Designing a nanobody against a Streptomyces carbohydrate-binding module

The surface this nanobody covers is a patch of short strand segments and neighbouring loops on a Streptomyces protein containing a family 20 carbohydrate-binding module. All structures and outcomes here are computed predictions, and none has been tested at the bench.

Target sequence: MADADATDVTFSESATTDWGTNVCVVGSLPSLGSWNAADAIPLSSAAYPVWRKLVIVPRSTSFTYKYVERDASGNVTWESGTNRSYTTGGSSGYTTSDTWK

Starting nanobody: QVQLQESGGGLVQAGGSLRLSCAASGRTFSNYAMGWFRQAPGKEREFVAAVNGSGSSTYYADSVKGRFTISRDNAKNTVFLQMNSLKPEDTAVYYCAGVEGHGGGPYEDFYDYWGKGTQVTVSS

The predicted pose of the binder on its target:
């Protein structure tokens, strides 16, 4: 049964990478790793160059996030610019539409 | 959607060789990056080798470079691990893993499909 206080956000990020470099999302929420890049959530590349992952997050909650690339040697590259922001409401699901910057 | 089955494990003396196979069932195998991981008793599972969908790029753990070779035959939906110059520390259950698309490499959390594993035991 779905948690009444939770919803989902599908993070959708367009990014091209060399093979062996994978895209992850990290952000302010515990379910997004609390800004610890080592706990970043891996995204699926089944629809490459779009990377996607559904993450369970609280309803009616504002949070920040960013995408990172992790290469085959373990190096992490953060996307440029300021942190992205998202706010969930009462709906059953949400989707971002992001592009690597 | 993809089922993976390892074979070719067994008992081998140190210095010997063994070839592992991993048969994939399901849709287009060439869309999947593939990897081999291993887990010795009491240890965490560790990366061994990976190959992209076309076979054009490979990665190896430092501990196996020069001794192990990963390869694939996309017509037969099979990935292989040729293991030469085997050492007792290579003793482990070896797992085949796969992921559709552009992911994979050395990070096990990017792989979606896993085989049941095959035991390799290297005696001194």
């Amino acid at each position: 049964m779905a948690d009444a206080d939770a919803t989902d956000v599908t993070f959708s990020e367009s990014a091209t990478t060399d093979w062996g470099t994978n895209v992850c999302v990290v952000g302010s929420l515990p379910s997004l790793g609390s800004w610890n890049a080592a706990d970043a959530i891996p995204l699926s590349s089944a629809a490459y160059p779009v990377w996607r992952k559904l993450v369970i997050v609280p309803r009616s909650t504002s949070f920040t996030y960013k995408y990172v690339e992790r290469d085959a040697s373990g190096n992490v590259t953060w996307e440029s610019g300021t942190n992205r922001s998202y706010t969930t409401g009462g709906s059953s699901g949400y989707t971002t539409s992001d592009t690597w910057k | 959607q993809v089922q993976l089955q390892e074979s070719g494990g067994g008992l081998v003396q140190a210095g010997g060789s063994l070839r592992l196979s991993c048969a994939a069932s399901g849709r287009t195998f060439s869309n999947y990056a593939m990897g081999w991981f291993r887990q010795a008793p009491g240890k965490e599972r560790e990366f061994v080798a990976a190959v992209n969908g076309s076979g054009s790029s490979t990665y190896y753990a430092d501990s196996v470079k020069g001794r192990f070779t990963i390869s694939r035959d996309n017509a037969k939906n099979t990935v292989f691990l040729q293991m030469n110059s085997l050492k007792p520390e290579d003793t482990a259950v070896y797992y085949c893993a796969g992921v559709e698309g552009h992911g994979g490499g050395p990070y096990e959390d990017f792989y979606d499909y896993w085989g049941k594993g095959t035991q390799v035991t290297v005696s001194s």

Residues are numbered sequentially along each chain, without an antibody numbering scheme. At the start, the binder's CDR1 and CDR2 loops meet target Trp19, while its CDR3 loop, which includes positions 100 to 110, spreads across the patch. Each round makes one replacement in the parent sequence, meaning the best binder so far.

Problem 1. Binder Gly103 makes backbone hydrogen bonds to target Trp19 and Ser45. Does G103M reduce predicted binding?

Solution. Yes, it reduces it. The binder can no longer be placed with confidence, perhaps because this closely held backbone leaves no room for a side chain.

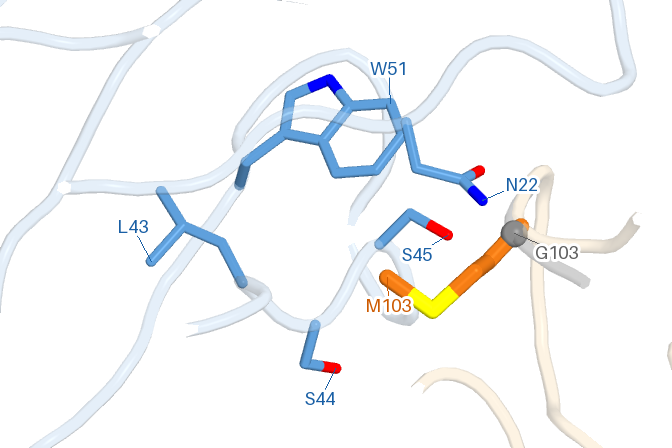
G103M, with the old residue in gray, the new in orange, and target residues including Asn22, Ser45 and Trp51 in blue. Each close-up shows one of several predicted models, with close polar atoms joined by dashes; only those that persist from model to model count as bonds in the text.

Problem 2. Binder Gly101 only grazes target Ser45 and Ala46. Gain, loss or no change in predicted binding from G101Y?

Solution. Loss. No reliable complex emerges to explain it, though the loop may need glycine's small size or flexibility.

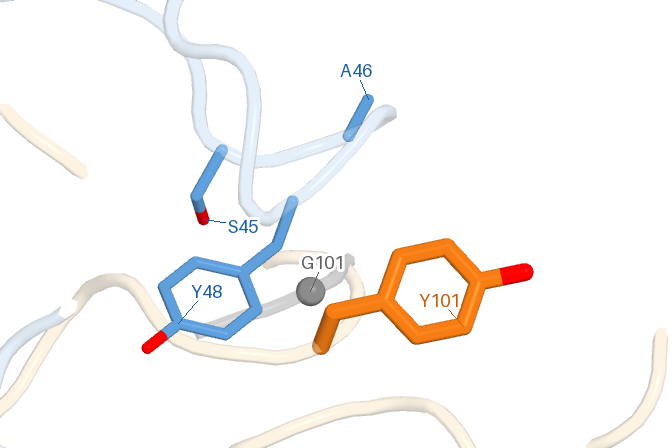
G101Y beside target Ser45, Ala46 and Tyr48.

Problem 3. Binder Pro106 rests on target Ala72. Is the P106V variant predicted to bind less or more avidly than the parent sequence?

Solution. More avidly, and P106V is carried forward. Valine rests on the same alanine, so the contacts do not explain the gain. It may relax the backbone while preserving a nonpolar contact.

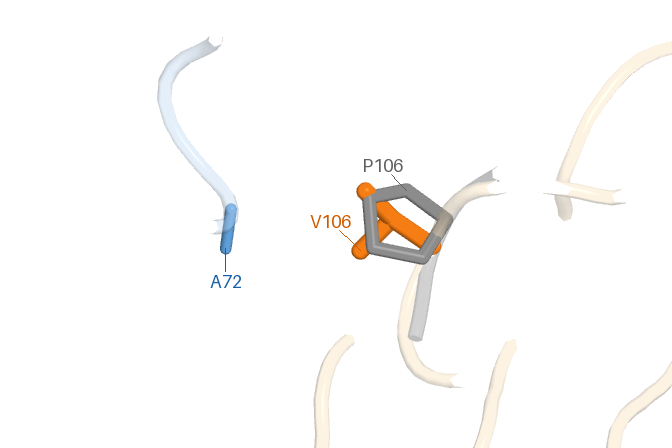
P106V beside target Ala72.

Problem 4. In CDR2, Tyr59 lies against target Trp19, Gly20 and Ala72 and hydrogen-bonds to the Trp19 backbone. Does Y59I reduce predicted binding?

Solution. No, binding roughly holds in the prediction, and the parent sequence keeps Tyr59. Isoleucine retains only the packing against Trp19, while binder Asp109 gains a salt bridge to target Arg70. Covering the tryptophan may be enough, or the bridge may offset what is lost.

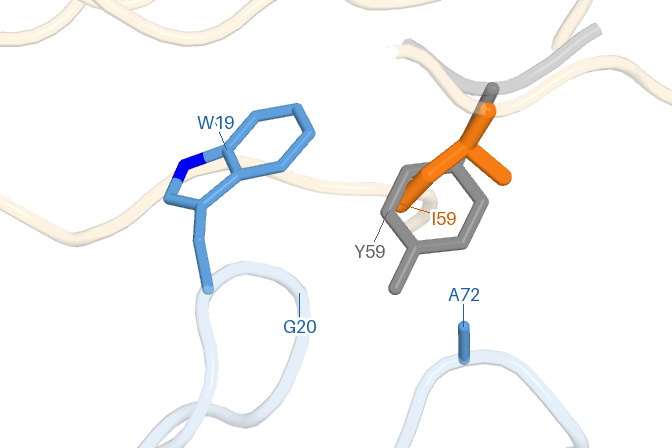
Y59I beside target Trp19, Gly20 and Ala72.

Problem 5. Binder Gly105 lightly brushes target Trp19 and Gly20. Gain, loss or no change in modelled binding from G105D?

Solution. A large loss, with no dependable placement of the binder. Aspartate may crowd the loop or put a charge where water cannot easily reach it.

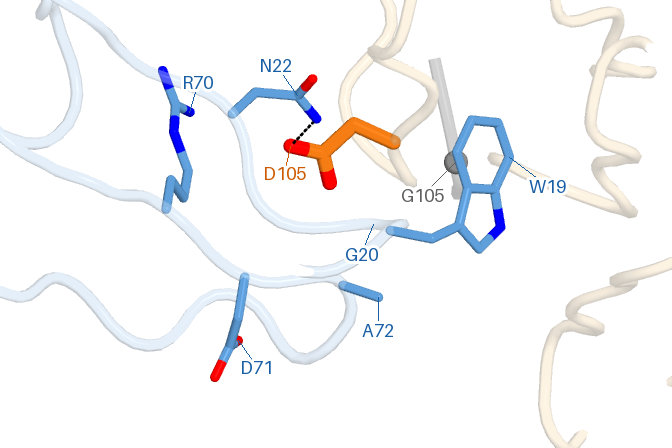
G105D among target residues including Trp19, Gly20 and Asp71.

Problem 6. Binder Gly105 still sits at the edge of target Trp19 and Gly20. Is the G105Y variant expected to bind less or more avidly than the parent sequence?

Solution. Far less avidly in the prediction, and the bound arrangement is again uncertain. Tyrosine is neutral, which suggests that size or backbone shape matters more than charge.

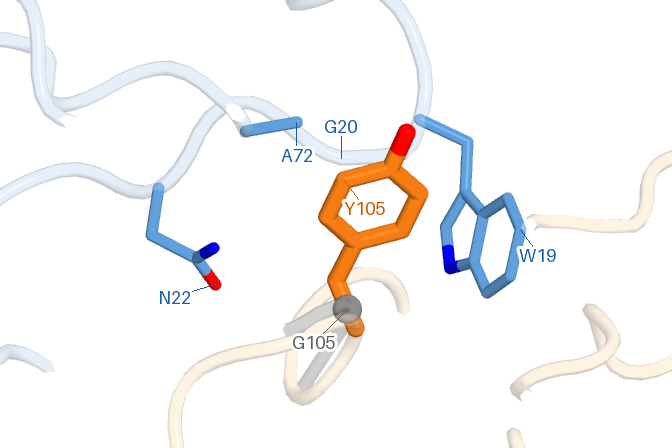
G105Y beside target Trp19, Gly20, Asn22 and Ala72.

Problem 7. Binder Tyr107 leans on target Arg70 and Asp71 and hydrogen-bonds to the backbone of Asp71 and Gly74. Does Y107Q reduce predicted binding?

Solution. No, it increases it, and Y107Q joins P106V in the parent sequence. Glutamine lies against target Asn22 and Arg70 and hydrogen-bonds to the backbone of Arg70 and Asp71, while binder Phe110 now reaches target Val23. The slimmer, flexible amide probably fits this polar strand better than the ring does.

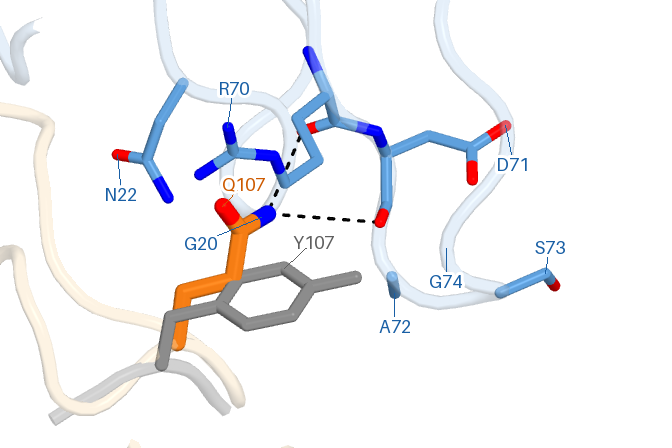
Y107Q among target residues including Asn22, Arg70, Asp71 and Gly74.

Problem 8. Asn52, in the binder's CDR2, touches target Trp19. Gain, loss or no change in computed binding from N52S?

Solution. Loss. Serine still touches Trp19, so the contacts give no clear reason, but the shorter side chain may cover less of the ring.

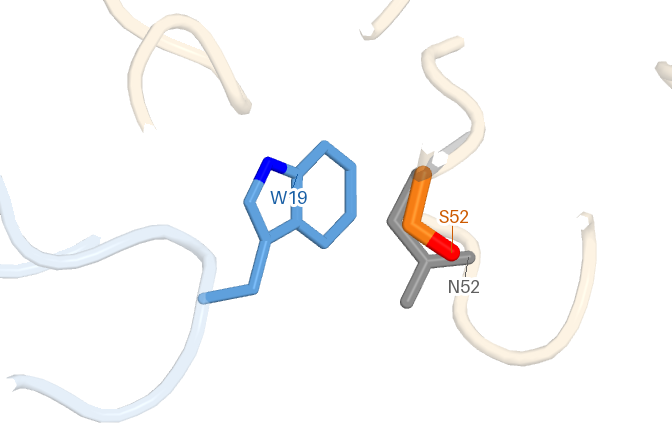
N52S beside target Trp19.

Problem 9. Binder Asp109 sits against target Pro42. Is the D109G variant predicted to bind less or more avidly than the parent sequence?

Solution. Less avidly. Glycine hardly reaches Pro42, although binder His102 gains a backbone hydrogen bond to target Trp19. Reduced packing or a looser loop may outweigh that bond.

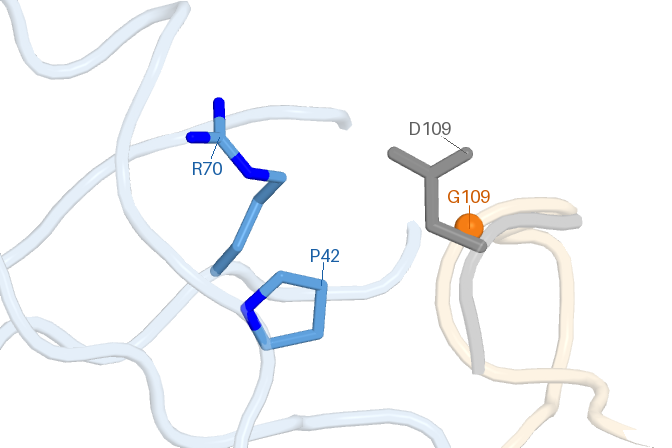
D109G beside target Pro42 and Arg70.

Problem 10. Binder Phe110 covers target Asn22, Val23, Cys24 and Pro42. Does F110E reduce predicted binding?

Solution. Yes, it reduces it. Glutamate touches and hydrogen-bonds to Asn22 and forms a salt bridge with target Arg70, but leaves the rest of the patch. Binder His102 loses its bond to the target Trp19 backbone, and binder Gln107 loses its Asn22 contact and its bond to the Arg70 backbone. The new polar links apparently cannot make up for these losses.

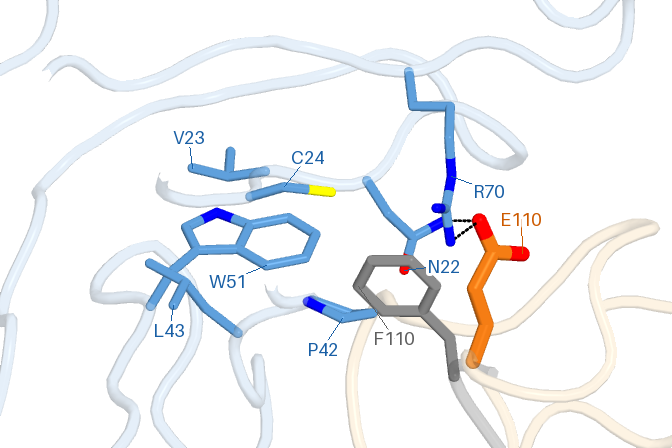
F110E among target residues including Asn22, Cys24, Pro42 and Arg70.

Problem 11. Ser57, in the binder's CDR2, lies against target Trp19. Gain, loss or no change in predicted binding from S57Y?

Solution. A large loss, and no trustworthy complex is found. Several binder residues already surround Trp19, so an added ring probably overcrowds it.

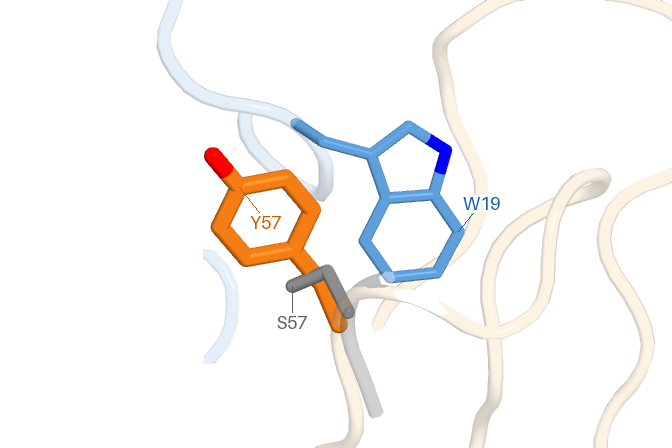
S57Y beside target Trp19.

Problem 12. Binder Asp109 contacts target Pro42. Is the D109W variant expected to bind less or more avidly than the parent sequence?

Solution. Far less avidly in the prediction, with the binder's position unresolved. Since glycine also loses ground, this site may suit a side chain of modest size.

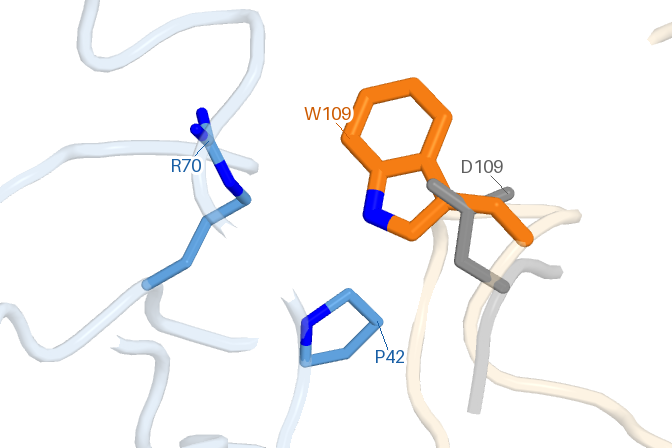
D109W beside target Pro42 and Arg70.

Problem 13. The backbone of binder Gly104 hydrogen-bonds to target Asn22. Does G104N reduce modelled binding?

Solution. Yes, it reduces it greatly. Asparagine keeps that bond and presses on target Trp19, to which binder His102 gains a backbone hydrogen bond. However, binder Ala33 and Tyr59 lose their packing on Trp19, and Tyr59 its hydrogen bond too. The new side chain seems to displace the tryptophan's other partners.

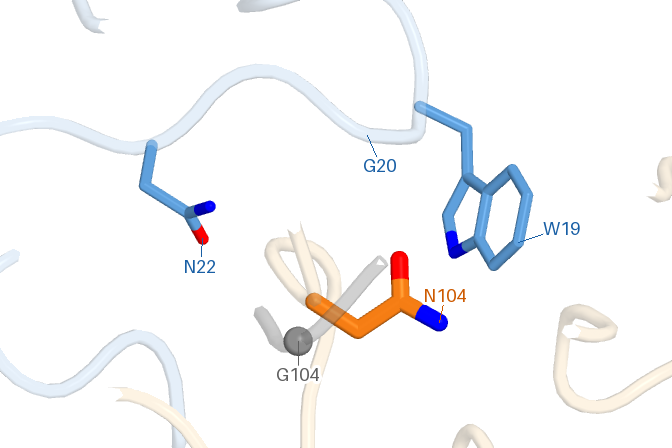
G104N beside target Trp19, Gly20 and Asn22.

Problem 14. Binder Tyr59 touches target Trp19, Gly20 and Ala72 and bonds to the Trp19 backbone. Gain, loss or no change in predicted binding from Y59G?

Solution. A large loss, without a credible bound arrangement. Because isoleucine is tolerated, the likely requirement is nonpolar bulk against Trp19.

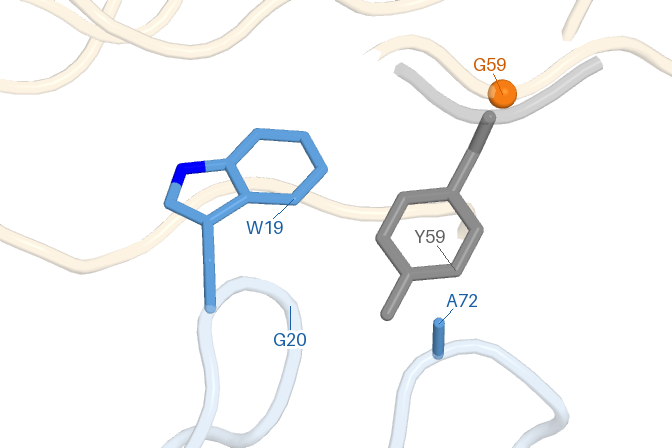
Y59G beside target Trp19, Gly20 and Ala72.

Problem 15. Binder Gly103 bonds through its backbone to target Trp19 and Ser45. Is the G103L variant predicted to bind less or more avidly than the parent sequence?

Solution. Far less avidly. The prediction settles on no reliable complex. Like methionine, leucine probably keeps the loop from approaching its hydrogen-bond partners.

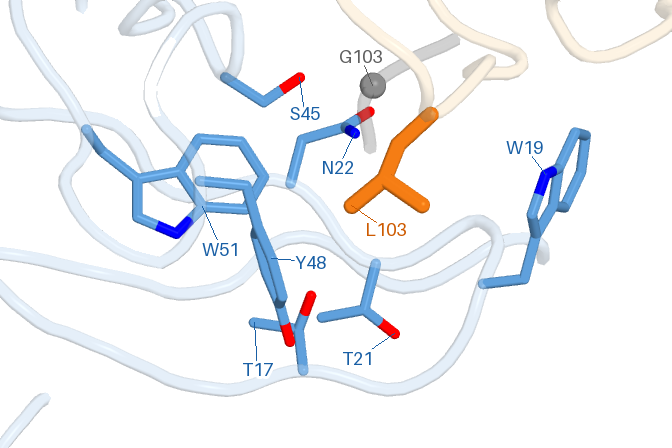
G103L among target residues including Trp19, Ser45, Tyr48 and Trp51.

Problem 16. Binder Gly103 has the same backbone bonds to target Trp19 and Ser45. Does G103P reduce predicted binding?

Solution. Yes, it reduces it sharply, and the binder's placement is uncertain. Proline adds bulk, restricts the backbone and lacks an amide hydrogen to donate, any of which could disrupt these bonds.

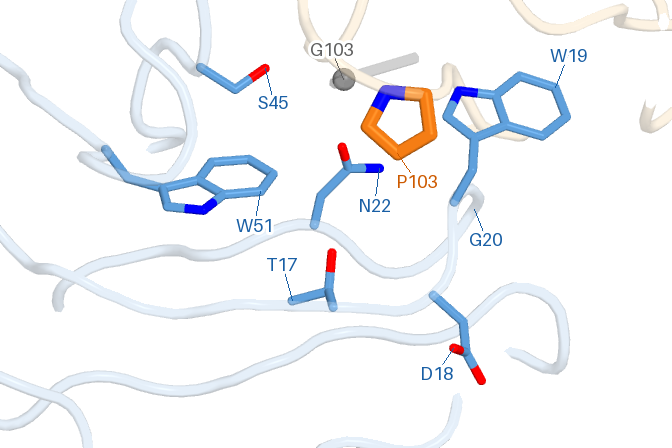
G103P laid onto the pose of the parent sequence, with target residues including Trp19, Asn22 and Ser45.

Problem 17. Binder Gly105 makes only glancing contact with target Trp19 and Gly20. Gain, loss or no change in computed binding from G105R?

Solution. A large loss, with no convincing complex. Acidic, aromatic and basic replacements all fare badly here, which points to a need for glycine's compactness or backbone freedom.

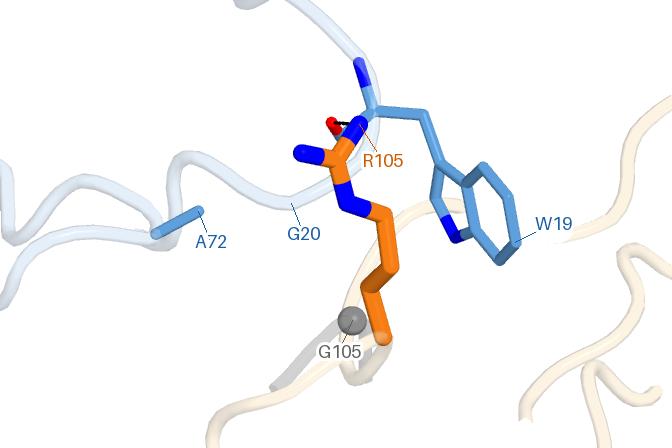
G105R beside target Trp19, Gly20 and Ala72.

Problem 18. Binder Glu100 rests against target Ala46. Is the E100H variant predicted to bind less or more avidly than the parent sequence?

Solution. Less avidly. Histidine keeps that contact, hydrogen-bonds to the Ala46 backbone, and bonds through its own backbone to target Ser45. Meanwhile, binder His102 loses its hydrogen bonds to Ser45 and to the target Thr17 side chain, which may cost more than the new bonds supply.

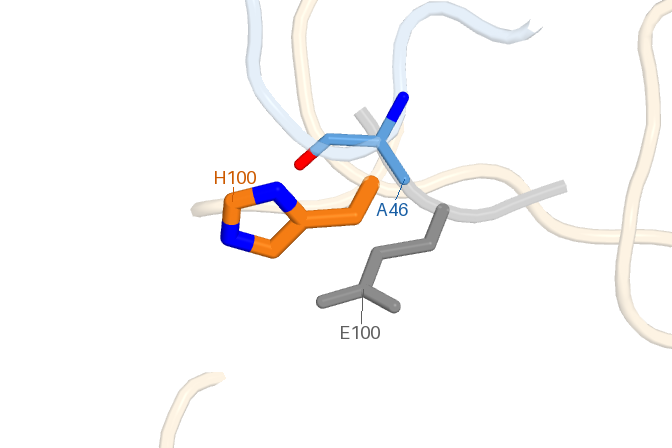
E100H beside target Ala46.

Problem 19. Binder Phe110 spans target Asn22, Val23, Cys24 and Pro42. Does F110I reduce predicted binding?

Solution. Yes, it reduces it. Isoleucine reaches only Asn22. Binder Ala50 loses contact with target Trp19, binder Gln107 loses contact with Asn22, and the hydrogen bonding of binder His102 to Trp19 rearranges. Taken with F110E, this suggests that the patch needs the breadth of a ring as well as nonpolar character.

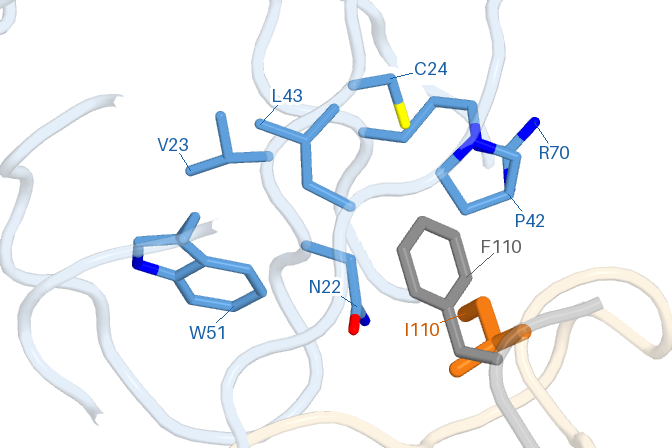
F110I among target residues including Asn22, Val23, Cys24 and Pro42.

The best design carries P106V and Y107Q. It is predicted to be far better than the starting nanobody, and its interface is modelled with moderate confidence.

Final nanobody: QVQLQESGGGLVQAGGSLRLSCAASGRTFSNYAMGWFRQAPGKEREFVAAVNGSGSSTYYADSVKGRFTISRDNAKNTVFLQMNSLKPEDTAVYYCAGVEGHGGGVQEDFYDYWGKGTQVTVSS

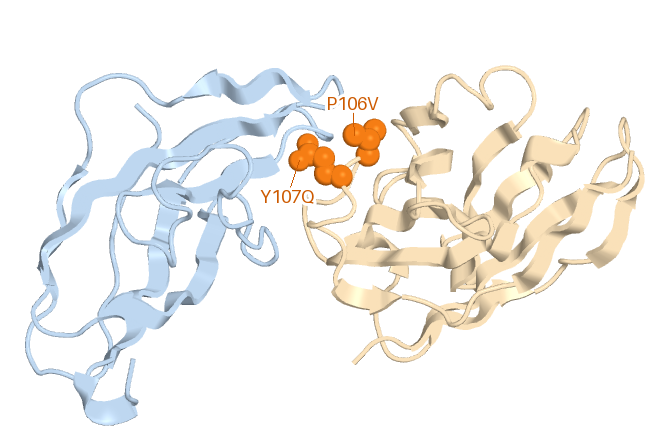
The whole final complex, with the target in pale blue, the binder in pale orange, and the side chains of binder Val106 and Gln107 as orange spheres.

The predictions favor a binder that surrounds target Trp19, here with Ala33, Ala50, Asn52, Ser57, Tyr59 and His102. Binder position 59 appears to need bulk, either tyrosine or isoleucine, while 57 does much better with serine than with tyrosine, and 52 prefers asparagine to serine. In CDR3, they favor glycine at 101, 103, 104 and 105, which probably lets His102 and the loop backbone hydrogen-bond closely to target Thr17, Trp19, Asn22 and Ser45.

Elsewhere in that loop, they favor glutamate over histidine at 100, valine at 106 against target Ala72, glutamine at 107 along the backbone of target Arg70 and Asp71, a modest side chain such as aspartate at 109, and phenylalanine at 110 across target Asn22, Val23, Cys24 and Pro42. They argue against adding side chains to those glycines, crowding or uncovering Trp19, and gaining new polar contacts at the expense of established ones.